The target is cytidine deaminase from the Terrabacteria group.

Target sequence: MKENLEKIIENSYSPYSEFKTSSIVKMKNGQEFIGVNVENASFKNGLCAEQVAIAAAVAEGYSKPDFEELHVYGISNSFTYPCFLCRQLLLEFFDLEKFVFIYKENGQVKKLKVSDLCPYPFDLEEVKND

Starting antibody Fv, with heavy and light chains each numbered sequentially: VH: EVQLQQSGGELAKPGASVKMSCKSSGYTFTDHYMHWAKQAAGAGLEWIGYITPESGITAYNAAFKGKATLAADKSSSTAYMAAAALTSEDSAVYYCARETERGYLYWGQGTTLTVSS VL: DVLMTQAPLTLPVSLGDQASISCRSSQAVLDSDGNTYLEWYLQKPGQSPALLIYKVSNRLSGVPDRFSGSGSGTDFTLKISRVEAEDLGVYYCFQNLLLPLTFGGGTKLEIK

The predicted pose of the binder on its target:
């Protein structure tokens, strides 16, 4: 998996931040879809690697019951987590128990659930109308 | 109630293979990932890996690559772990463990493997 | 691999005593939101492990409030305020974030 993420990350379009990311989504049927970040001079118009990978799967006709794993890599000394917009997209297409894997350049891998990345885990005292 | 019923204890000779089972009930088998762990006699616990029961996707601790093979059968709600080329160091209790919604583990009762020369 | 080191290996106590078990990780096991993925399991004699505490300090529903977890960074503690006979067994800390997932070596709580 990491070797594949390293290969595709070379295609990142990141001239403004110079920070490269790549992502692979793994479908329940074993199919994979790739993404790299695509920056714009206006950062609001940029695309995260995760967005590109998920959109590629949707363009091939996949939907929420089909998504199994998300893999994310950034060339950094720290772990590159999905951004807030990408986390909202995860909620749309992934069930909460699915794994997200975050790869560091040195080979370390974090495993998180979609529910760990996305807002408002239930609190035992909770259920307020915020 | 959730139950993980593991197969009975195994006696094996060095060099043999074994396949143990973990039958699930009381929940939807394909909605929860299945982990496996090893506990050698008088020793601590080691994480072997997991399988996604719906899709059969696996990840392994590098220490168990080539030793353990994980599988799942959706039709029988049963997860399997096979171990090959057994040595006395493979003698242990092996657990299946269902991942819960919060990510922590719910454990089966264990299968004891004894490898004797 | 993240090494999880528990102390003591064996903890003899009298019923009603306070018990304290330490766990140290070789590196931090936290996400970008500051959640630390440290869990405590109890394996009673002849039984499989059962969760007590997840994310450092959150007791599982049904776990007595005499159990408390604390810690930050790489140093974690499980405390039992008044040990009961049902608390005897082996306690494991577990980090559930960095692959491979790793357990501590265990702490056996036993009666003097």
């Amino acid at each position: 998996m990491k070797e594949n993420l390293e290969k595709i990350i070379e295609n990142s379009y990141s001239p403004y931040s110079e920070f490269k990311t790549s992502s692979i989504v793994k479908m329940k049927n074993g199919q994979e879809f790739i993404g790299v970040n695509v920056e714009n001079a206006s950062f609001k118009n940029g695309l995260c690697a995760e967005q590109v990978a998920i959109a590629a799967a949707v363009a091939e006709g996949y939907s929420k019951p089909d998504f199994e794993e998300l893999h994310v890599y950034g060339i950094s000394n720290s772990f590159t987590y999905p951004c807030f917009l990408c986390r909202q997209l995860l909620l749309e297409f992934f069930d909460l128990e699915k794994f997200v894997f975050i790869y560091k350049e040195n080979g370390q891998v974090k495993k998180l659930k979609v529910s760990d990345l996305c807002p408002y885990p239930f609190d035992l005292e909770e259920v307020k109308n915020d | 109630e959730v139950q993980l019923q593991q197969s009975g204890g195994e006696l094996a000779k060095p060099g043999a293979s074994v396949k143990m089972s973990c039958k699930s009930s009381g929940y939807t088998f394909t909605d929860h990932y299945m982990h496996w762990a090893k506990q050698a006699a008088g020793a601590g616990l080691e994480w072997i890996g997991y399988i996604t029961p719906e899709s059969g996707i696996t990840a392994y601790n590098a220490a168990f690559k080539g030793k353990a093979t994980l599988a799942a059968d959706k039709s029988s709600s049963t997860a399997y772990m096979a171990a090959a080329a057994l040595t006395s160091e493979d003698s242990a209790v092996y657990y299946c463990a269902r991942e819960t919604e919060r990510g922590y583990l719910y454990w089966g009762q264990g299968t004891t493997l004894t490898v004797s020369s | 691999d993240v090494l999880m080191t528990q102390a003591p290996l064996t903890l003899p106590v009298s019923l009603g005593d306070q018990a304290s078990i330490s766990c140290r990780s070789s590196q931090a096991v936290l996400d970008s939101d500051g959640n630390t993925y440290l869990e405590w399991y109890l394996q009673k004699p002849g039984q499989s492990p059962a969760l007590l505490i997840y994310k450092v300090s959150n007791r599982l529903s049904g776990v007595p409030d005499r159990f408390s977890g604390s810690g930050s960074g790489t140093d974690f503690t499980l405390k039992i305020s008044r040990v009961e006979a049902e608390d005897l067994g082996v306690y494991y800390c577990f980090q559930n974030l960095l692959l491979p997932l790793t357990f501590g070596g265990g702490t056996k709580l036993e009666i003097k």

All structures and changes in binding described here are computational predictions, not experimental observations.

## Step 1: heavy 33

With heavy Tyr33His in CDR-H1, predicted binding is improved over the starting design. Tyrosine hydrogen-bonds to target Glu68, including its backbone, and lies against target Lys98 and Phe99. The smaller histidine keeps the Phe99 contact and bonds to the backbone of target Glu97 instead, suggesting that a compact polar ring fits this spot more comfortably. This variant becomes the current lead.

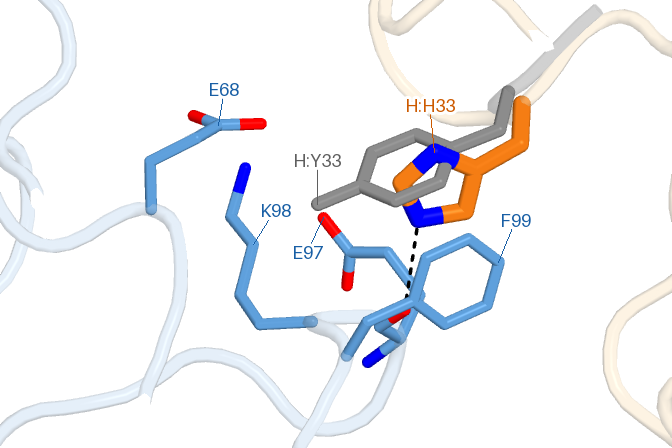
Heavy Tyr33His is shown with target Glu68, Glu97, Lys98 and Phe99, with the old side chain gray, the new one orange and target residues blue. Only one of the repeated predictions is pictured each time, with dashes for its possible hydrogen bonds; the text counts only contacts that most of the models share.

## Step 2: light 55 and 99

Light Lys55Thr and light Leu99Tyr together make predicted binding much weaker. In the current lead, light Lys55 in CDR-L2 forms a salt bridge with target Asp116. Light Leu99 in CDR-L3 rests against target Phe101, Val109 and Lys111 and pairs backbones with Val109. The variant cannot be placed reliably on the target. Lost charge, added bulk or both could be responsible, and neither replacement is kept.

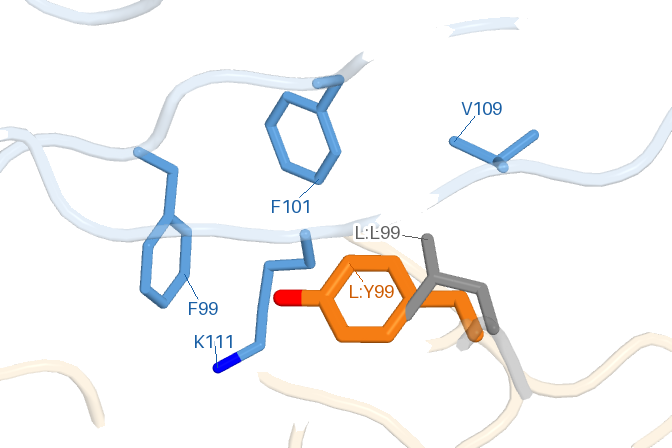
Light Leu99Tyr is overlaid on the earlier pose beside target Phe99, Phe101, Val109 and Lys111.

## Step 3: heavy 50

Heavy Tyr50Val in CDR-H2 is far less likely to bind, by the model. The tyrosine hydrogen-bonds to target Glu69 and meets the rings of target Phe99 and Phe101. Valine has neither the hydroxyl nor the reach, which may be why no dependable binding arrangement emerges. Tyrosine stays.

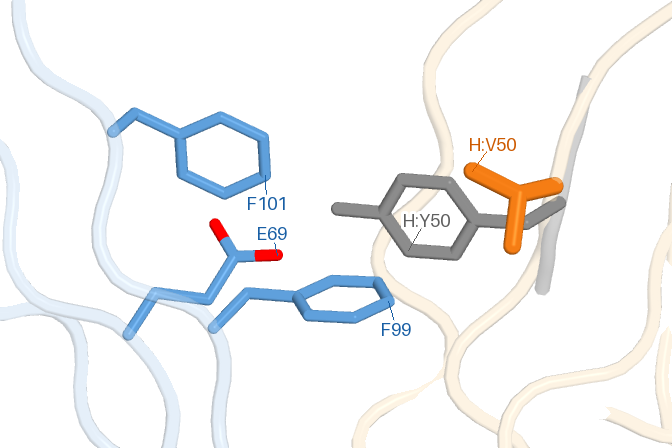
Heavy Tyr50Val is overlaid on the earlier pose near target Glu69, Phe99 and Phe101.

## Step 4: heavy 99

Heavy Glu99Val in CDR-H3 sharply reduces predicted binding. Glutamate touches target Phe99 and forms salt bridges with target Lys111 and Lys113. The variant's position is uncertain, but a short, uncharged side chain would leave these lysines without their acidic partner. The current lead is retained.

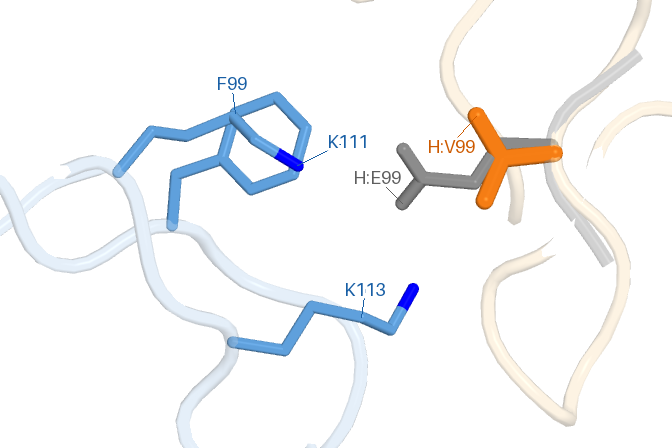
Heavy Glu99Val is superimposed on the earlier pose with target Phe99, Lys111 and Lys113.

## Step 5: light 99

The light Leu99Ile variant is expected to be a much weaker binder. Leucine sits among target Phe101, Val109 and Lys111, with its backbone bonded to the target strand, whereas the variant finds no well-defined placement. Isoleucine is the same size and similarly hydrophobic but branches closer to the backbone, so this site probably selects for shape. Leucine is kept.

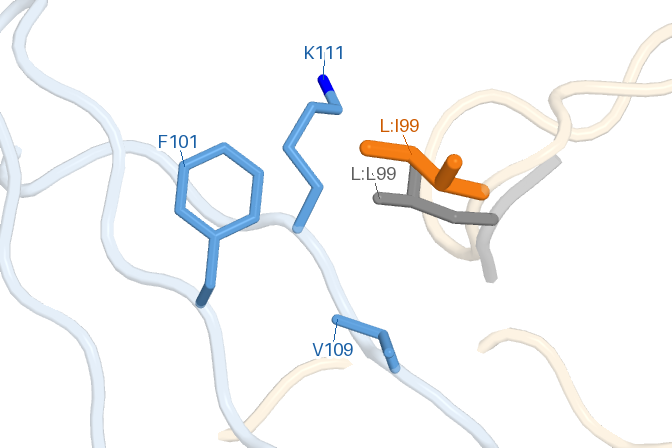
Light Leu99Ile is laid over the earlier pose next to target Phe101, Val109 and Lys111.

## Step 6: light 31

Predicted binding is much weaker with light Asp31Thr in CDR-L1. The aspartate lies against target Tyr81, and with threonine the geometry of the complex becomes uncertain. That contact alone does not explain so large an effect. Aspartate may help shape the loop in which light Ser32 and Asp33 engage target Arg87. The replacement is dropped.

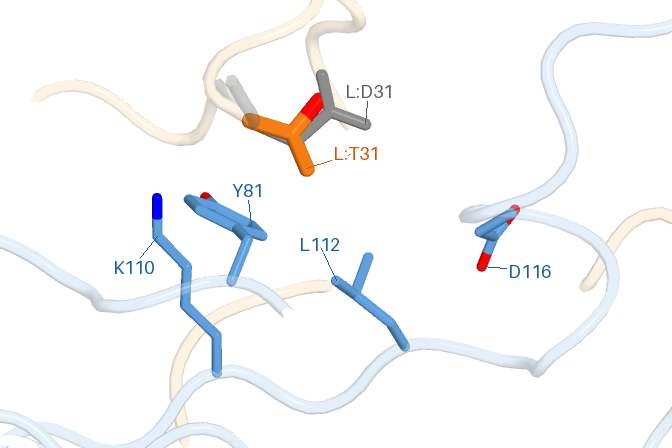
Light Asp31Thr is shown with target Tyr81, Lys110, Leu112 and Asp116.

## Step 7: light 97

Light Leu97Asp in CDR-L3 leaves the antibody far less likely to bind, by the model. Leucine nestles against target Lys110 and Leu112 while pairing backbones with target Lys111. No trustworthy arrangement is found with aspartate. Despite the nearby lysines, the site seems to need nonpolar contact, and shielding a carboxylate from water there would be costly. The current lead stands.

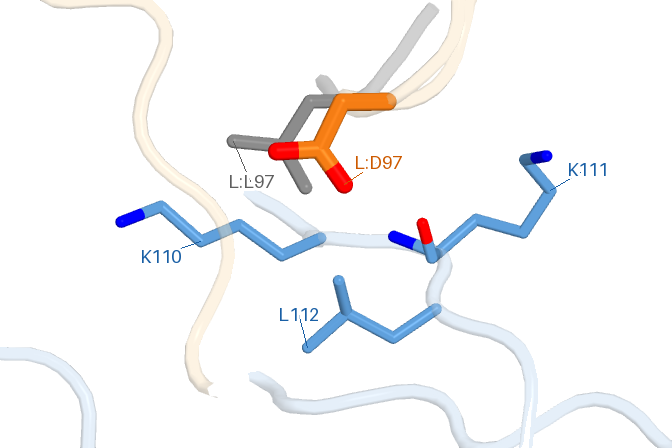
Light Leu97Asp is overlaid on the earlier pose along target Lys110, Lys111 and Leu112.

## Step 8: heavy 55

After heavy Ser55Phe in CDR-H2, predicted binding is greatly reduced. Serine fits against target Lys28 and Glu68. A large nonpolar ring would plausibly crowd these charged residues, although the variant is too poorly located to show this directly. Serine remains.

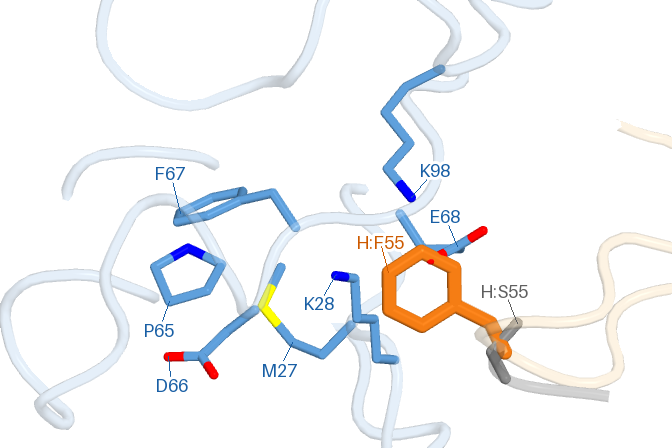
Heavy Ser55Phe is superimposed on the earlier pose among target residues including Lys28, Asp66, Phe67 and Glu68.

## Step 9: heavy 57 and light 97

Combining heavy Ile57Tyr with light Leu97Phe gives a design expected to be a far weaker binder. In the current lead, heavy Ile57 in CDR-H2 contacts target Lys26 and Glu68, while light Leu97 lies along the strand from target Lys110 to Leu112. The variant has no clear docking position. Either aromatic ring could be too bulky, but their effects cannot be separated, and both are discarded.

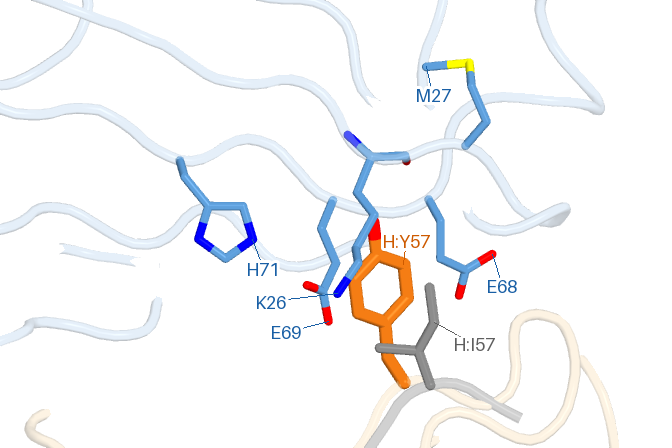
Heavy Ile57Tyr is laid over the earlier pose near target Lys26, Met27, Glu68, Glu69 and His71.

## Step 10: heavy 33 and light 97

Heavy His33Trp with light Leu97Glu makes predicted binding much weaker. Heavy His33 bonds to the backbone of target Glu97 and touches target Phe99, and light Leu97 covers target Lys110 and Leu112. How the variant would sit is unresolved. Tryptophan may overfill the histidine's space, and glutamate may share the drawback of aspartate in step 7, but neither is tested alone. The current lead is unchanged.

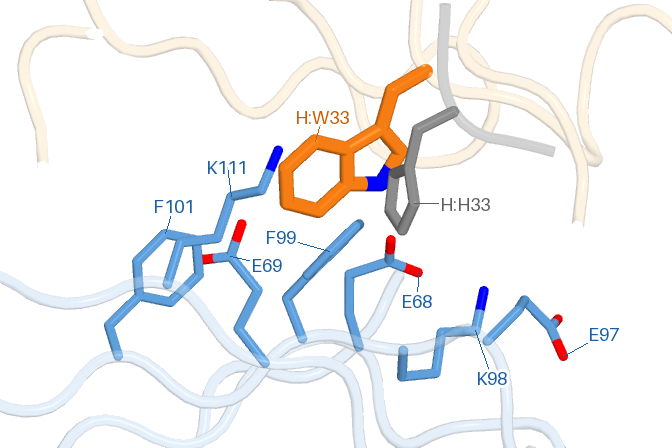
Heavy His33Trp is shown among target residues including Glu68, Glu97, Lys98 and Phe99.

## Step 11: light 98

Light Leu98Phe in CDR-L3 is expected to be a stronger binder. Leucine contacts target Phe79 and Lys110, and phenylalanine keeps both while also reaching target Gln108. The broader ring probably covers more of this surface, where an aromatic neighbor and the hydrocarbon stem of a lysine suit it. The new current lead carries heavy His33 and light Phe98.

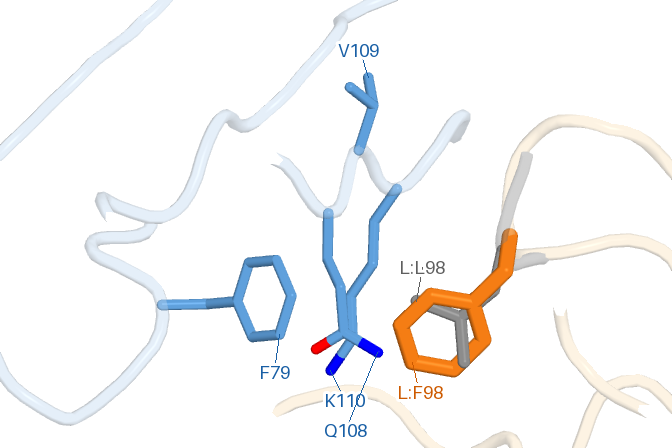
Light Leu98Phe is shown beside target Phe79, Gln108, Val109 and Lys110.

## Step 12: heavy 100

With heavy Thr100Ile in CDR-H3, predicted binding is strongly reduced. Threonine only grazes target Lys113, yet the isoleucine variant cannot be positioned with any certainty. Direct contacts do not account for this, though a change in the loop that presents heavy Glu99 is possible. Threonine is retained.

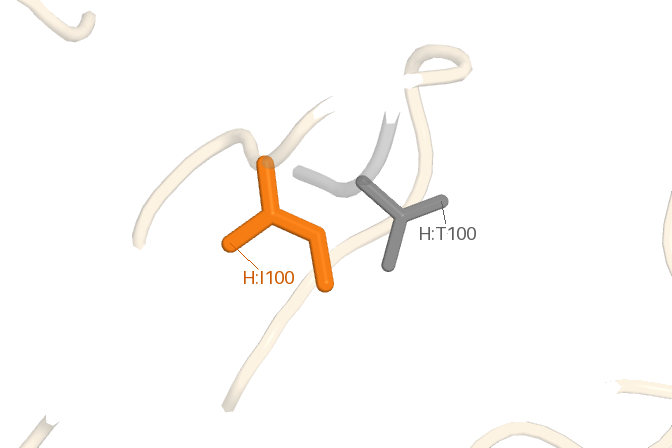
Heavy Thr100Ile is shown, with no target residue close enough to be drawn.

## Step 13: heavy 52 and light 30

Heavy Thr52Pro and light Leu30Arg together make the antibody more likely to bind, by the model. In CDR-H2, proline lies against target Glu68 as threonine does. In CDR-L1, arginine preserves the leucine's backbone hydrogen bond to target Lys110, an interaction that needs no particular side chain.

Other contacts shift. Heavy His33 trades its hydrogen bond to target Glu97 for close contact with that residue, and heavy Ile57 reaches target Lys28. Heavy Tyr50 loses touch with target Phe101, and heavy Glu99 gives up its salt bridge to target Lys111. These changes do not clearly explain the gain. Proline may stiffen its loop, but neither replacement can be credited alone. Both enter the current lead.

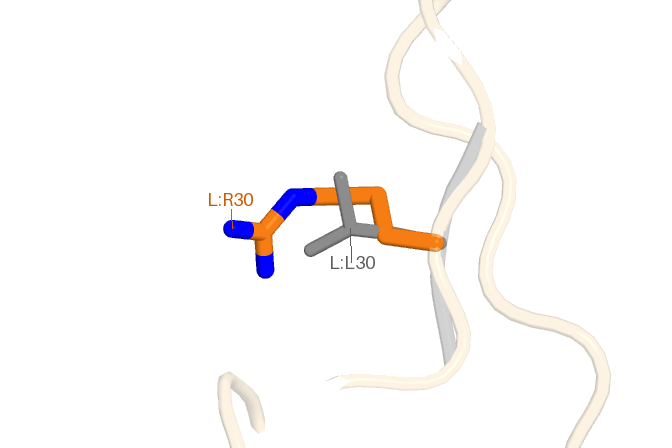
Light Leu30Arg is shown, with no target residue near enough to appear.

## Step 14: heavy 55

Predicted binding is far weaker for heavy Ser55Leu. In the current lead, serine touches target Lys28 and Glu68 and also hydrogen-bonds to Glu68. Leucine cannot supply that side-chain bond, and the variant lacks a reliable placement. Together with step 8, this suggests a position suited to a small polar residue. Serine is again kept.

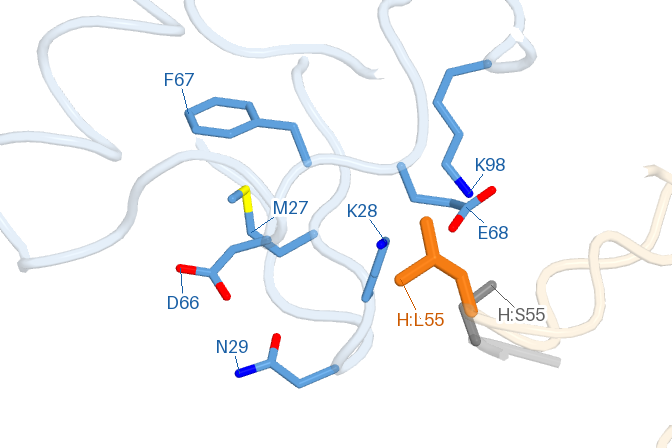
Heavy Ser55Leu is overlaid on the earlier pose among target residues including Lys28, Asn29 and Glu68.

## Step 15: light 96

The light Asn96Tyr variant, altered in CDR-L3, is much less likely to bind, by the model. Asparagine hydrogen-bonds to target Lys111, while no settled complex is found with tyrosine. The longer, rigid side chain probably cannot reproduce that bond in the available space. The replacement is not adopted.

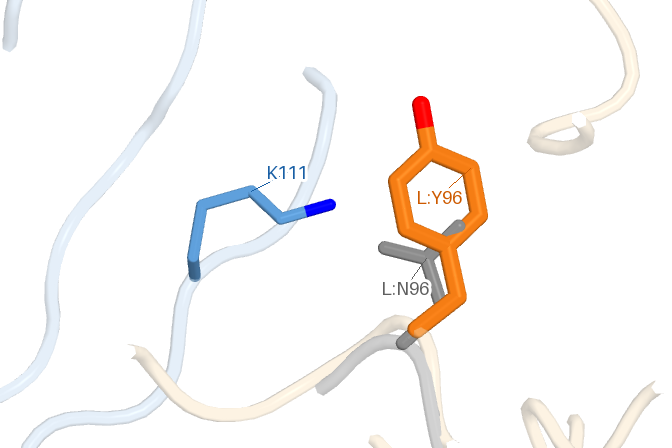
Light Asn96Tyr is superimposed on the earlier pose next to target Lys111.

## The resulting design

The best design is the lead from step 13, carrying heavy Tyr33His and Thr52Pro with light Leu30Arg and Leu98Phe. Its interface is confidently modelled, and its predicted binding is much stronger than that of the starting antibody.

Final sequence: VH: EVQLQQSGGELAKPGASVKMSCKSSGYTFTDHHMHWAKQAAGAGLEWIGYIPPESGITAYNAAFKGKATLAADKSSSTAYMAAAALTSEDSAVYYCARETERGYLYWGQGTTLTVSS VL: DVLMTQAPLTLPVSLGDQASISCRSSQAVRDSDGNTYLEWYLQKPGQSPALLIYKVSNRLSGVPDRFSGSGSGTDFTLKISRVEAEDLGVYYCFQNLFLPLTFGGGTKLEIK

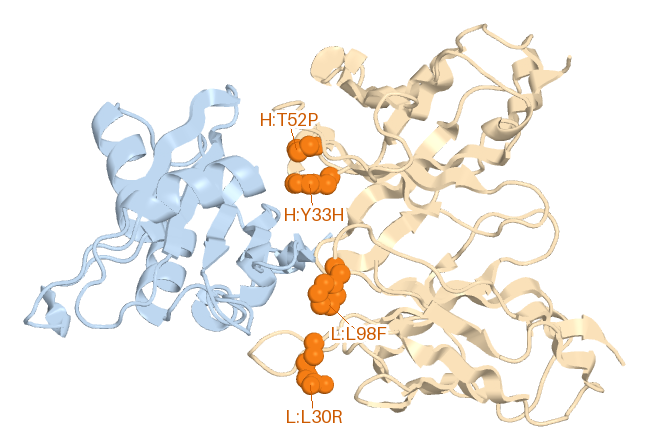
The whole final complex is shown with the target pale blue, the antibody pale orange and side chains that differ from the start as orange spheres.

## What the predictions favor

The predictions favor a CDR-L3 that pairs backbones with the target strand at Val109 and Lys111. Along it, they prefer leucine at light 97 and 99, an aromatic ring at light 98 beside target Phe79, and a compact hydrogen-bonding amide at light 96.

On the heavy chain, they favor histidine over tyrosine at position 33, a tyrosine at 50 that reaches target Glu69 and Phe99, a small polar residue at 55 beside target Glu68, and an acid at 99 facing target Lys113. Heavy Pro52 and light Arg30 are supported only as a pair. Salt bridges from light Asp33, light Lys55 and heavy Glu54 to target Arg87, Asp116 and Lys28, respectively, also feature in the modelled interface, though none is tested alone.

The predictions argue against an acid at light 97, bulky side chains at heavy 55 or light 96, and valine at heavy 50 or 99. Even modest replacements are disfavored at light 31, light 99 and heavy 100, so neither chemical similarity nor sparse contact makes a position safe to change.